# Reading the changes in a nanobody against a RusA endonuclease

The target is a RusA family crossover junction endodeoxyribonuclease from Bacillales.

Target sequence: MHKLFIPIVPMGAVRTTQKQKFVDERAKRYFTYKQHIALLAKQHIKMPSANPILADITFYMPIPNSWSQKKKERYNGAIHKSKPDIDNLIKGLFDSLNKIAWKDDNQVYEVHSKKIYSFNPGIGVEIWESEEEY

Starting nanobody, numbered sequentially rather than by an antibody scheme: QVQLVESGGGMVQPGGSLRLSCAASGFTFREYGMSWVRRAPGKGPEWVSYIQSKLGLKDYADSVKGRFTISRDNAKNTLYLQMNSLKPEDTALYYCARDNPFWPGGDYDIWGQGTQVTVSS

In silico complex, binder last:
């Protein structure tokens, strides 16, 4: 089992057409985001798993700076119900961990994920390998 | 006040069994992964077992696999370690520890005081 915390503001996957990949600032940010996650994951994961994977994920979303301190404290750990969409966040993470945590995304048979506000923005992920076929 | 309190240690002969308990208070127990860590005399800390927060997935050190069982009761805010087929090398001070959700695995932000397990003839 690997347990990671990646101290980066969670970002959803960005689709890029051929024309957009050279000039789109959002696509450039997404590439940098993936590389940052990859670098941190490589510090803890020496080789990709070939086994079936269960992933347990928490997206720790930033609390808006414009909110009062009282509201910030109330919302720490609370359910986040705004953009980005959680499916896009999972895709962004999986794009970043592919070939690092596992050889292919198709190895992931079970995903548990939640999205919450936190004073500690980042991505908590636990990677559980099955030693046996299901 | 955040607190972890271990109990259930004692003296036992080789091949015997003990059940350790860890009572948690002052935090939402069900939201945290929990570990048992032991320290033998004159040695550094050794990770023993981990139980995940909500799914209850379990992991063990190779030295205790098949002999020790970690479990939790979220309704009672209690962590357990069932230790079977005890060996003299299991003699240690056993701590329960709360996993730090904001750090790579193996880091703990809250510890109990420990409970002594002594395995001797």
């Amino acid at each position: 089992m690997h347990k990671l915390f990646i101290p980066i503001v969670p970002m959803g996957a960005v689709r890029t057409t051929q024309k957009q990949k050279f000039v789109d600032e959002r696509a450039k940010r997404y590439f940098t985001y993936k590389q940052h996650i990859a670098l941190l994951a490589k510090q803890h994961i020496k080789m990709p798993s070939a086994n079936p994977i269960l992933a347990d994920i928490t997206f720790y979303m930033p609390i808006p700076n414009s909110w009062s301190q009282k509201k910030k404290e109330r919302y720490n750990g609370a359910i986040h119900k705004s953009k980005p969409d959680i499916d896009n966040l999972i895709k962004g993470l999986f794009d970043s961990l592919n070939k690092i945590a596992w050889k292919d995304d198709n190895q992931v048979y079970e995903v548990h994920s939640k999205k919450i506000y936190s004073f500690n923005p980042g991505i908590g992920v636990e990677i559980w390998e099955s030693e046996e076929e299901y | 006040q955040v607190q972890l309190v271990e109990s259930g240690g004692g003296m036992v002969q080789p091949g015997g069994s003990l059940r350790l308990s860890c009572a948690a208070s002052g935090f939402t127990f069900r939201e945290y992964g929990m570990s048992w860590v032991r320290r033998a005399p004159g040695k550094g800390p050794e990770w023993v077992s981990y139980i995940q927060s909500k799914l209850g997935l379990k992991d063990y050190a190779d030295s205790v696999k098949g002999r020790f069982t970690i479990s939790r009761d979220n309704a009672k805010n209690t962590l357990y370690l069932q230790m079977n087929s005890l060996k003299p090398e299991d003699t240690a001070l056993y701590y329960c520890a709360r996993d730090n959700p904001f750090w790579p695995g193996g880091d703990y932000d809250i510890w109990g005081q420990g409970t002594q397990v002594t395995v001797s003839s």

All structures and binding effects described here are computed, and none has been measured.

## Step 1: L55H

What happens when histidine replaces the binder's Leu55, in CDR2? Predicted affinity decreases, so the starting design remains the running best. Leu55 rests against the target's Leu54 and His112, while the histidine cannot be placed reliably. A polar ring may suit this partly greasy patch less well than leucine does.

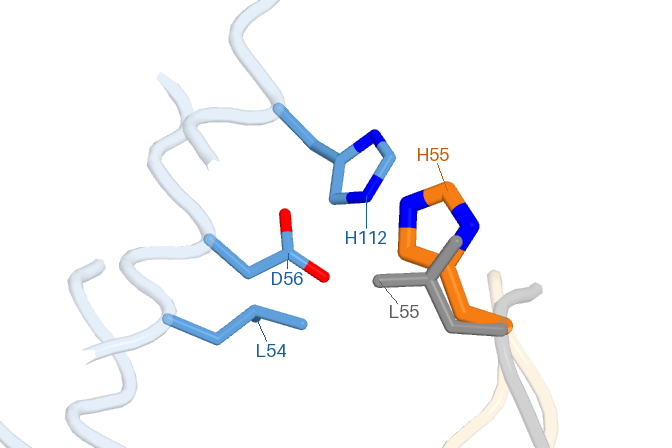
L55H is shown with the old side chain in gray, the new one in orange, and target Leu54, Asp56 and His112 in blue. The close-ups each come from a single predicted structure, whose polar contacts are dashed; the text counts only contacts that most of the models share.

## Step 2: G105R

How does arginine fare in place of the binder's Gly105, in CDR3? Computed binding goes up, and this becomes the running best. Glycine formed a backbone-to-backbone hydrogen bond with the target's Lys3. Arginine instead lies against the target's Met1 and hydrogen-bonds to its backbone. That hold on the chain's end may outweigh a lost contact between binder Pro104 and target His44.

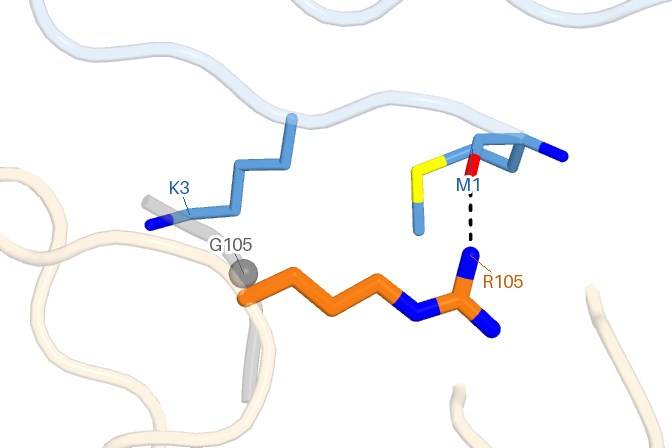
G105R is shown beside target Met1 and Lys3.

## Step 3: F102D and W103F

What if CDR3 takes aspartate at 102 and phenylalanine at 103? Predicted affinity is far lower, and both are dropped. The binder's Phe102 nestled against target Phe5, Tyr60 and Asn120, and Trp103 made a backbone hydrogen bond to target Lys3. Neither replacement has a dependable modelled position. Putting a charge on an aromatic patch is a plausible cost, though the changes are not separated.

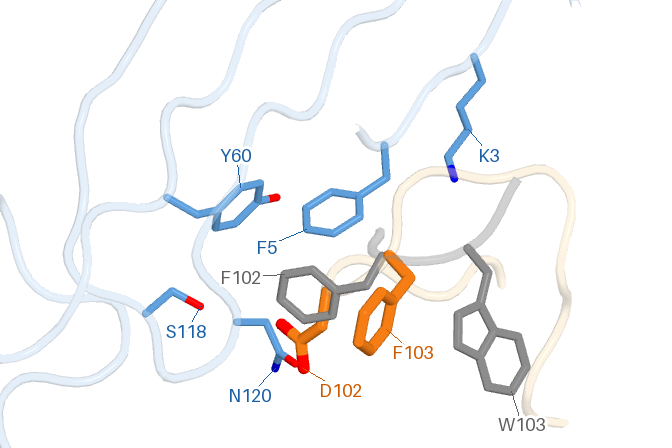
F102D and W103F are overlaid on the earlier pose, near target Lys3, Phe5, Tyr60 and Asn120.

## Step 4: L55K, P101Q and R105I

How do lysine at 55, glutamine at 101 and isoleucine at 105 work together? They are predicted to diminish binding sharply, so the running best stands. The binder gives up the leucine that met target Leu54 and His112, the arginine that held target Met1, and a proline that only grazed the target. The new arrangement is uncertain, and any of these changes could be responsible.

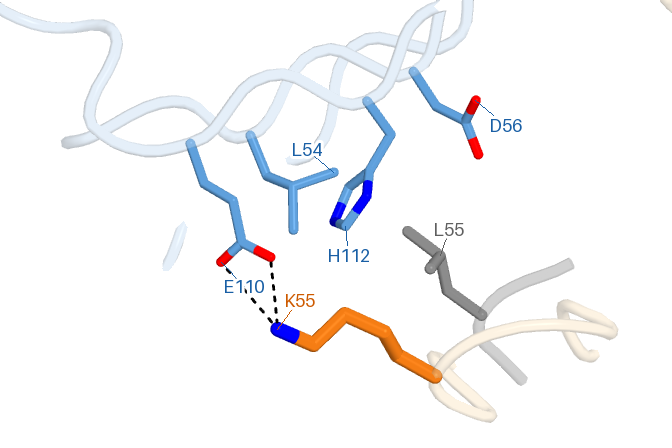
L55K is shown with target Leu54, Asp56, Glu110 and His112.

## Step 5: K54R and L57V

What follows from arginine at 54 and valine at 57 in CDR2? Computed binding goes down steeply, and neither is kept. In the running best, Lys54 forms a salt bridge with target Asp56, and Leu57 touches target Leu54 and Trp128. Valine may be too short, or arginine may fit differently despite its matching charge, but the variant's structure is too uncertain to tell.

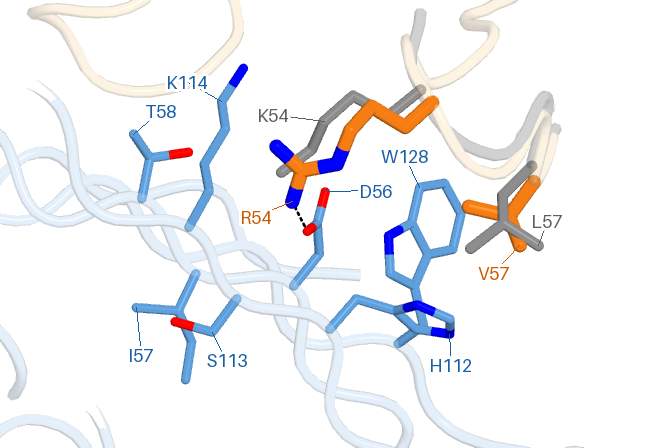
K54R and L57V appear with target Asp56, Thr58, His112, Lys114 and Trp128.

## Step 6: L55Y, D99W and R105N

Where do tyrosine at 55, tryptophan at 99 and asparagine at 105 lead? The variant is predicted to bind much more weakly and is set aside. Besides replacing Leu55 and Arg105, it removes the binder's Asp99, whose negative charge paired with target Lys3. With no trustworthy placement for the new residues, the loss cannot be assigned to one of them.

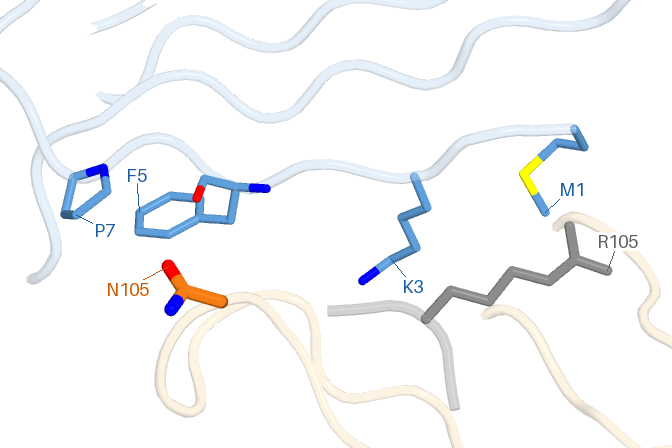
R105N is laid onto the earlier pose, beside target Met1, Lys3, Phe5 and Pro7.

## Step 7: Y50H and R105Y

What about histidine at 50 with tyrosine at 105? Predicted affinity decreases greatly, leaving the running best as it was. The binder's Tyr50 leaned on target Met1 and Trp128 and hydrogen-bonded to target Glu126. A shorter histidine might not span that site, and Arg105's bond to target Met1 may also be missed. Neither new side chain is placed with confidence.

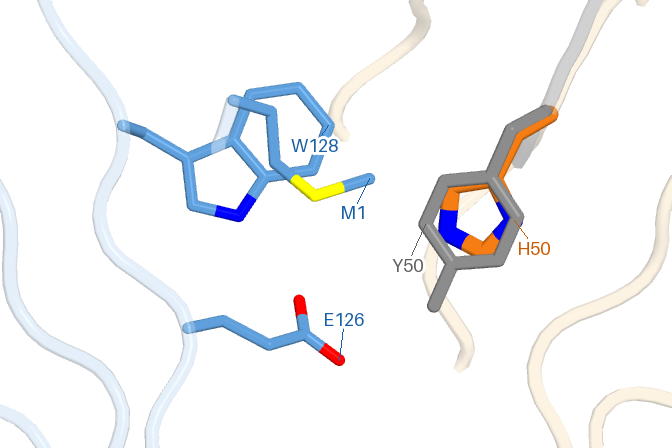
Y50H is shown among target Met1, Glu126 and Trp128.

## Step 8: L55Q

How does glutamine alone do at binder position 55? Predicted affinity is much lower, so leucine stays. Glutamine is similar in size but would bring a polar amide to where leucine meets target Leu54 and His112. Its position is unresolved, yet the result suggests that hydrophobic character matters here.

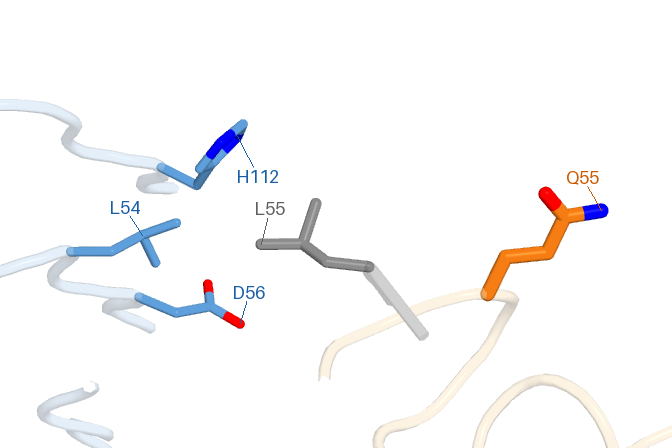
L55Q is superimposed on the earlier pose, with target Leu54, Asp56 and His112.

## Step 9: L55Y

And tyrosine alone at the same position? It is predicted to diminish binding greatly and is not kept. The ring finds no well-defined place against target Leu54 and His112, and this change could by itself explain the loss in step 6. Every replacement tried at 55 is more polar than leucine, and some are bulkier, which points to a preference for a compact aliphatic side chain.

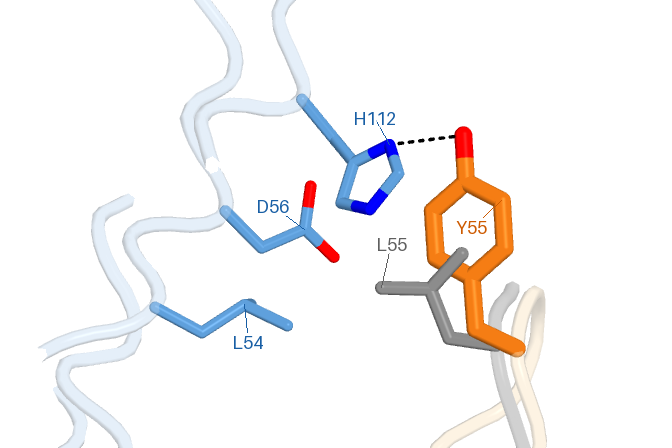
L55Y appears beside target Leu54, Asp56 and His112.

## Step 10: D59M

What does methionine do in place of the binder's Asp59, in CDR2? Computed binding goes down a long way, and aspartate is retained. Asp59 sits against target Trp128. Methionine might seem a natural partner for that ring, but it has no reliable modelled position, and the contacts do not explain the loss.

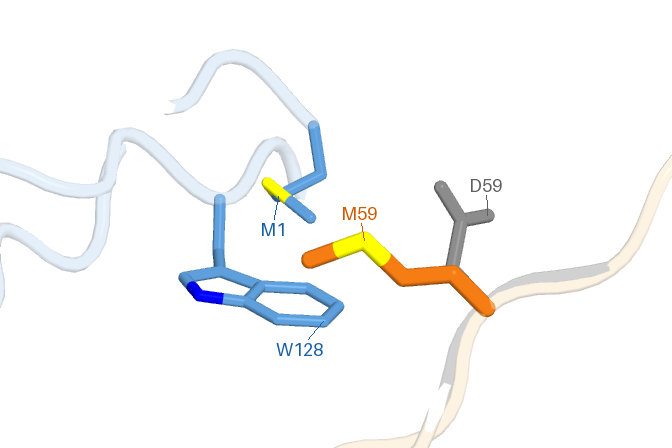
D59M is overlaid on the earlier pose, near target Met1 and Trp128.

## Step 11: W103G

What happens when the binder's Trp103, in CDR3, becomes glycine? Predicted affinity increases greatly, giving a new running best. Tryptophan held target Lys3 through a backbone hydrogen bond, which glycine keeps.

Nearby, binder Pro104 regains contact with target His44, and Arg105 gains a backbone-to-backbone bond with target Lys3, although Asp99 loses its packing and salt bridge with that lysine. Removing the bulky ring may let the loop settle along the target's strand.

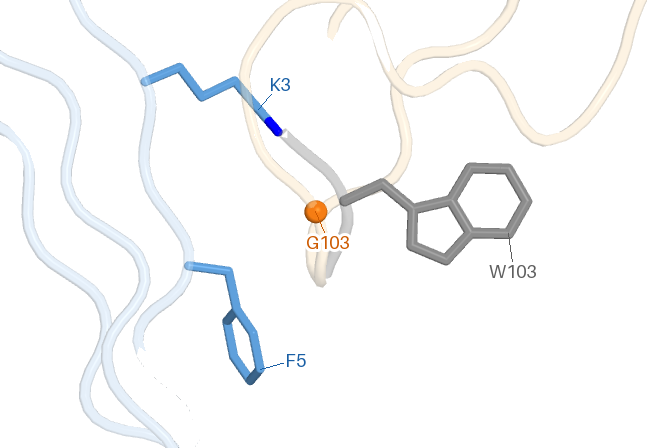
W103G is shown with target Lys3 and Phe5.

## Step 12: Q52N and S53G

How does CDR2 respond to asparagine at 52 and glycine at 53? The variant is predicted to bind more tightly, and both changes carry forward. Asn52 keeps glutamine's hydrogen bonds to target Asp56 and Glu126, without its packing against target Glu126 and Trp128. Position 53 has no lasting target contact before or after, while binder Glu31 gains a salt bridge with target Lys114. The shorter amide, a more flexible turn, or both may improve the fit.

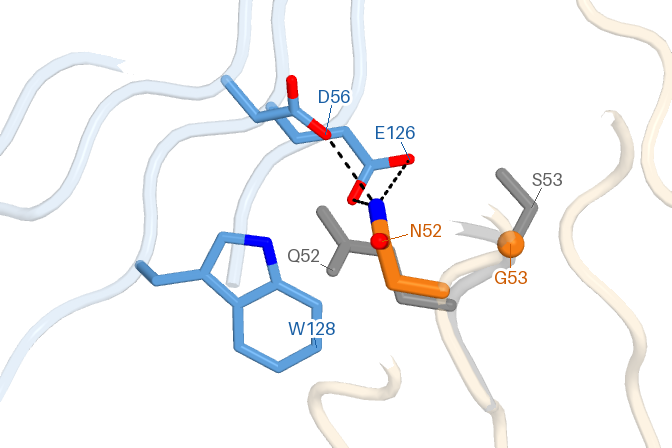
Q52N and S53G appear with target Asp56, Glu126 and Trp128.

## Step 13: R105Q

What if glutamine replaces the binder's Arg105? Predicted affinity is about the same, and the running best keeps arginine. Glutamine preserves the backbone pairing with target Lys3 and trades the contacts on target Met1 for packing and further hydrogen bonding at Lys3. The bridge from binder Glu31 to target Lys114 disappears. The gains and losses seem to cancel.

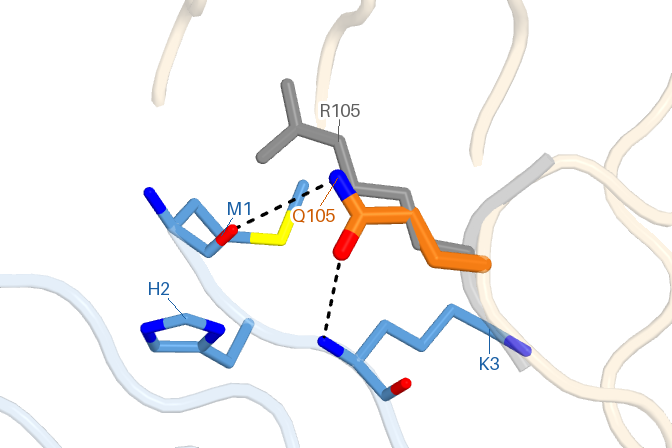
R105Q is shown beside target Met1, His2 and Lys3.

## Step 14: N52K and P104E

What comes of lysine at 52 with glutamate at 104? Predicted affinity decreases sharply, so both are discarded. Lys52 replaces asparagine's hydrogen bonds with salt bridges to target Asp56 and Glu126, and also touches target Trp128. Glu104 keeps proline's contact with target His44 and adds a hydrogen bond.

These contacts look favorable and do not explain the result. However, binder Tyr50 loses its packing on target Glu126, as does Leu55 on target Asp56, so the longer lysine may be disturbing its neighbors.

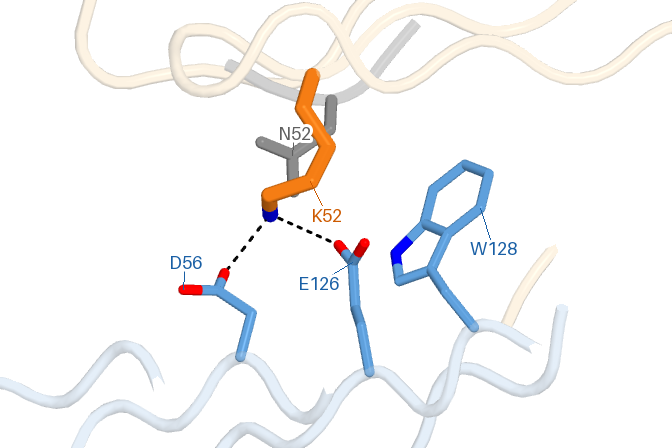
N52K is shown among target Asp56, Glu126 and Trp128.

## Step 15: Y50W

How does tryptophan compare with the binder's Tyr50? Computed binding goes down, and tyrosine stays. Tryptophan still touches target Met1, Glu126 and Trp128 and also reaches Lys3, but the hydrogen bond to Glu126 is gone. That bond appears to be worth more than extra ring surface.

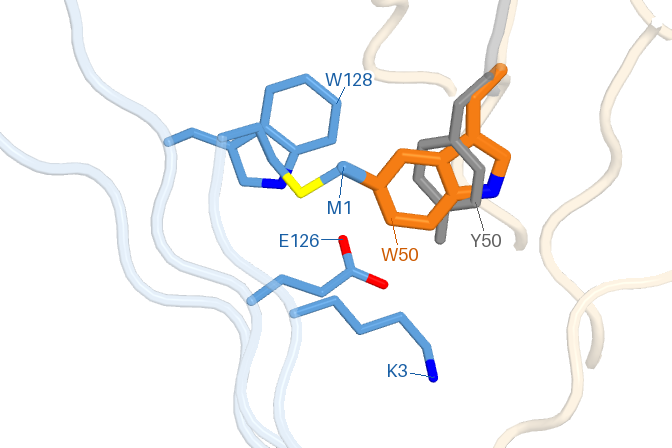
Y50W appears with target Met1, Lys3, Glu126 and Trp128.

## Step 16: K54Y, R105Q and G106Y

What do tyrosines at 54 and 106 do alongside glutamine at 105? Together they are predicted to boost binding, and the variant becomes the running best. The binder's Lys54 had been hydrogen-bonding to target Thr58 while pressed against the like-charged target Lys114, which neutral Tyr54 only brushes. Gln105 hydrogen-bonds to the backbone of target Met1 and Lys3 and lies against His2 and Lys3, whereas arginine lay against Met1. Tyr106, like glycine, makes no steady contact.

Elsewhere, binder Asp59 gains a bond to target Met1's backbone and Asp99 recovers its salt bridge with target Lys3, while Glu31 loses its bridge. Since R105Q alone changed little, the tyrosines or the combination probably matter, perhaps by easing charge repulsion.

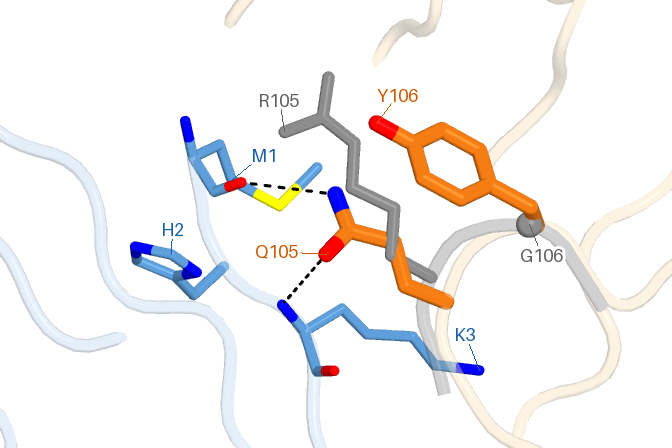
R105Q and G106Y are shown with target Met1, His2 and Lys3.

## Step 17: N52R, Y54E and G103S

How do arginine at 52, glutamate at 54 and serine at 103 fare? Predicted affinity is far lower, and the running best stands. Arg52 forms salt bridges with target Asp56 and Glu126, Glu54 makes no steady contact, and Ser103 keeps the backbone bond to target Lys3.

Binder Asp99 now sits near the like-charged target Glu126, Gln105 shifts from target His2 and Lys3 toward Met1, and Pro104 touches target His44. As in step 14, a long cation at 52 may distort the interface, though neither step isolates it.

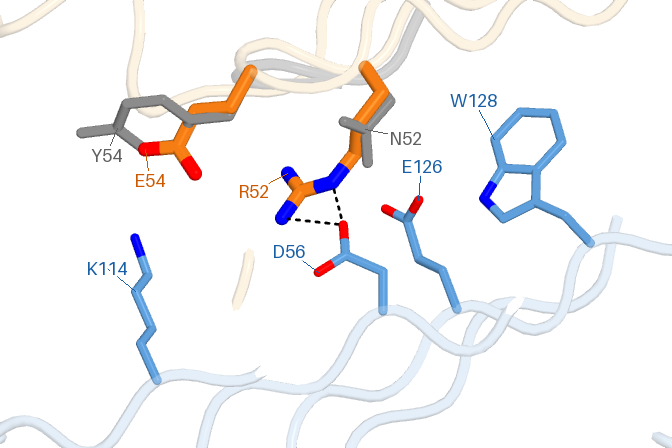
N52R and Y54E appear with target Asp56, Lys114, Glu126 and Trp128.

## What the target wants from a binder

The best design overall comes from step 16. It differs from the start by Q52N, S53G, K54Y, W103G, G105Q and G106Y, and it is predicted to bind far more tightly, with a confidently modelled interface.

Final sequence: QVQLVESGGGMVQPGGSLRLSCAASGFTFREYGMSWVRRAPGKGPEWVSYINGYLGLKDYADSVKGRFTISRDNAKNTLYLQMNSLKPEDTALYYCARDNPFGPQYDYDIWGQGTQVTVSS

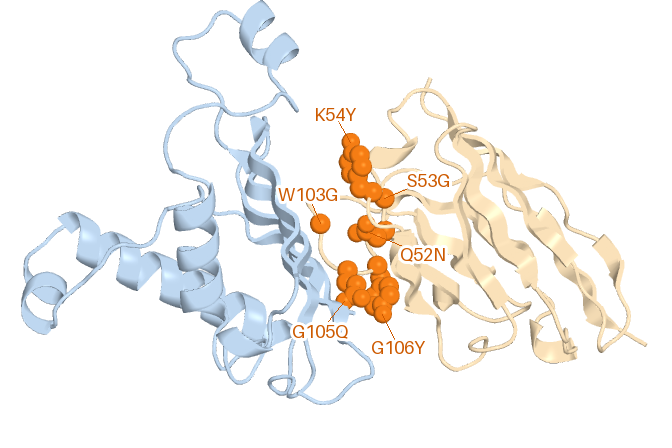
The whole final complex shows the target in pale blue, the binder in pale orange, and side chains that differ from the start as orange spheres.

In CDR2, the predictions favor a close fit to the target's strands. Binder Tyr50 supplies both a ring and a hydrogen bond to target Glu126, and a short neutral amide at 52 bonds to target Asp56 and Glu126. Leucines at 55 and 57 cover target His112, Leu54 and Trp128, while Asp59 meets target Met1 and Trp128.

In CDR3, they favor backbone hydrogen bonds to target Lys3 from Asn100 and position 103, where glycine does much better than tryptophan. Phe102 covers the aromatic patch at target Phe5 and Tyr60, and Asp99 pairs with target Lys3, although that bridge comes and goes. Position 105 suits a long hydrogen-bonding side chain, arginine or glutamine, that reaches the target's first residues.

The predictions disfavor polar or aromatic residues at 55, tryptophan at 50 and methionine at 59. Less certainly, because these came with other changes, they disfavor long cations at 52, valine at 57 and an acid at 102. Added salt bridges or extra bulk do not by themselves raise predicted affinity for this target.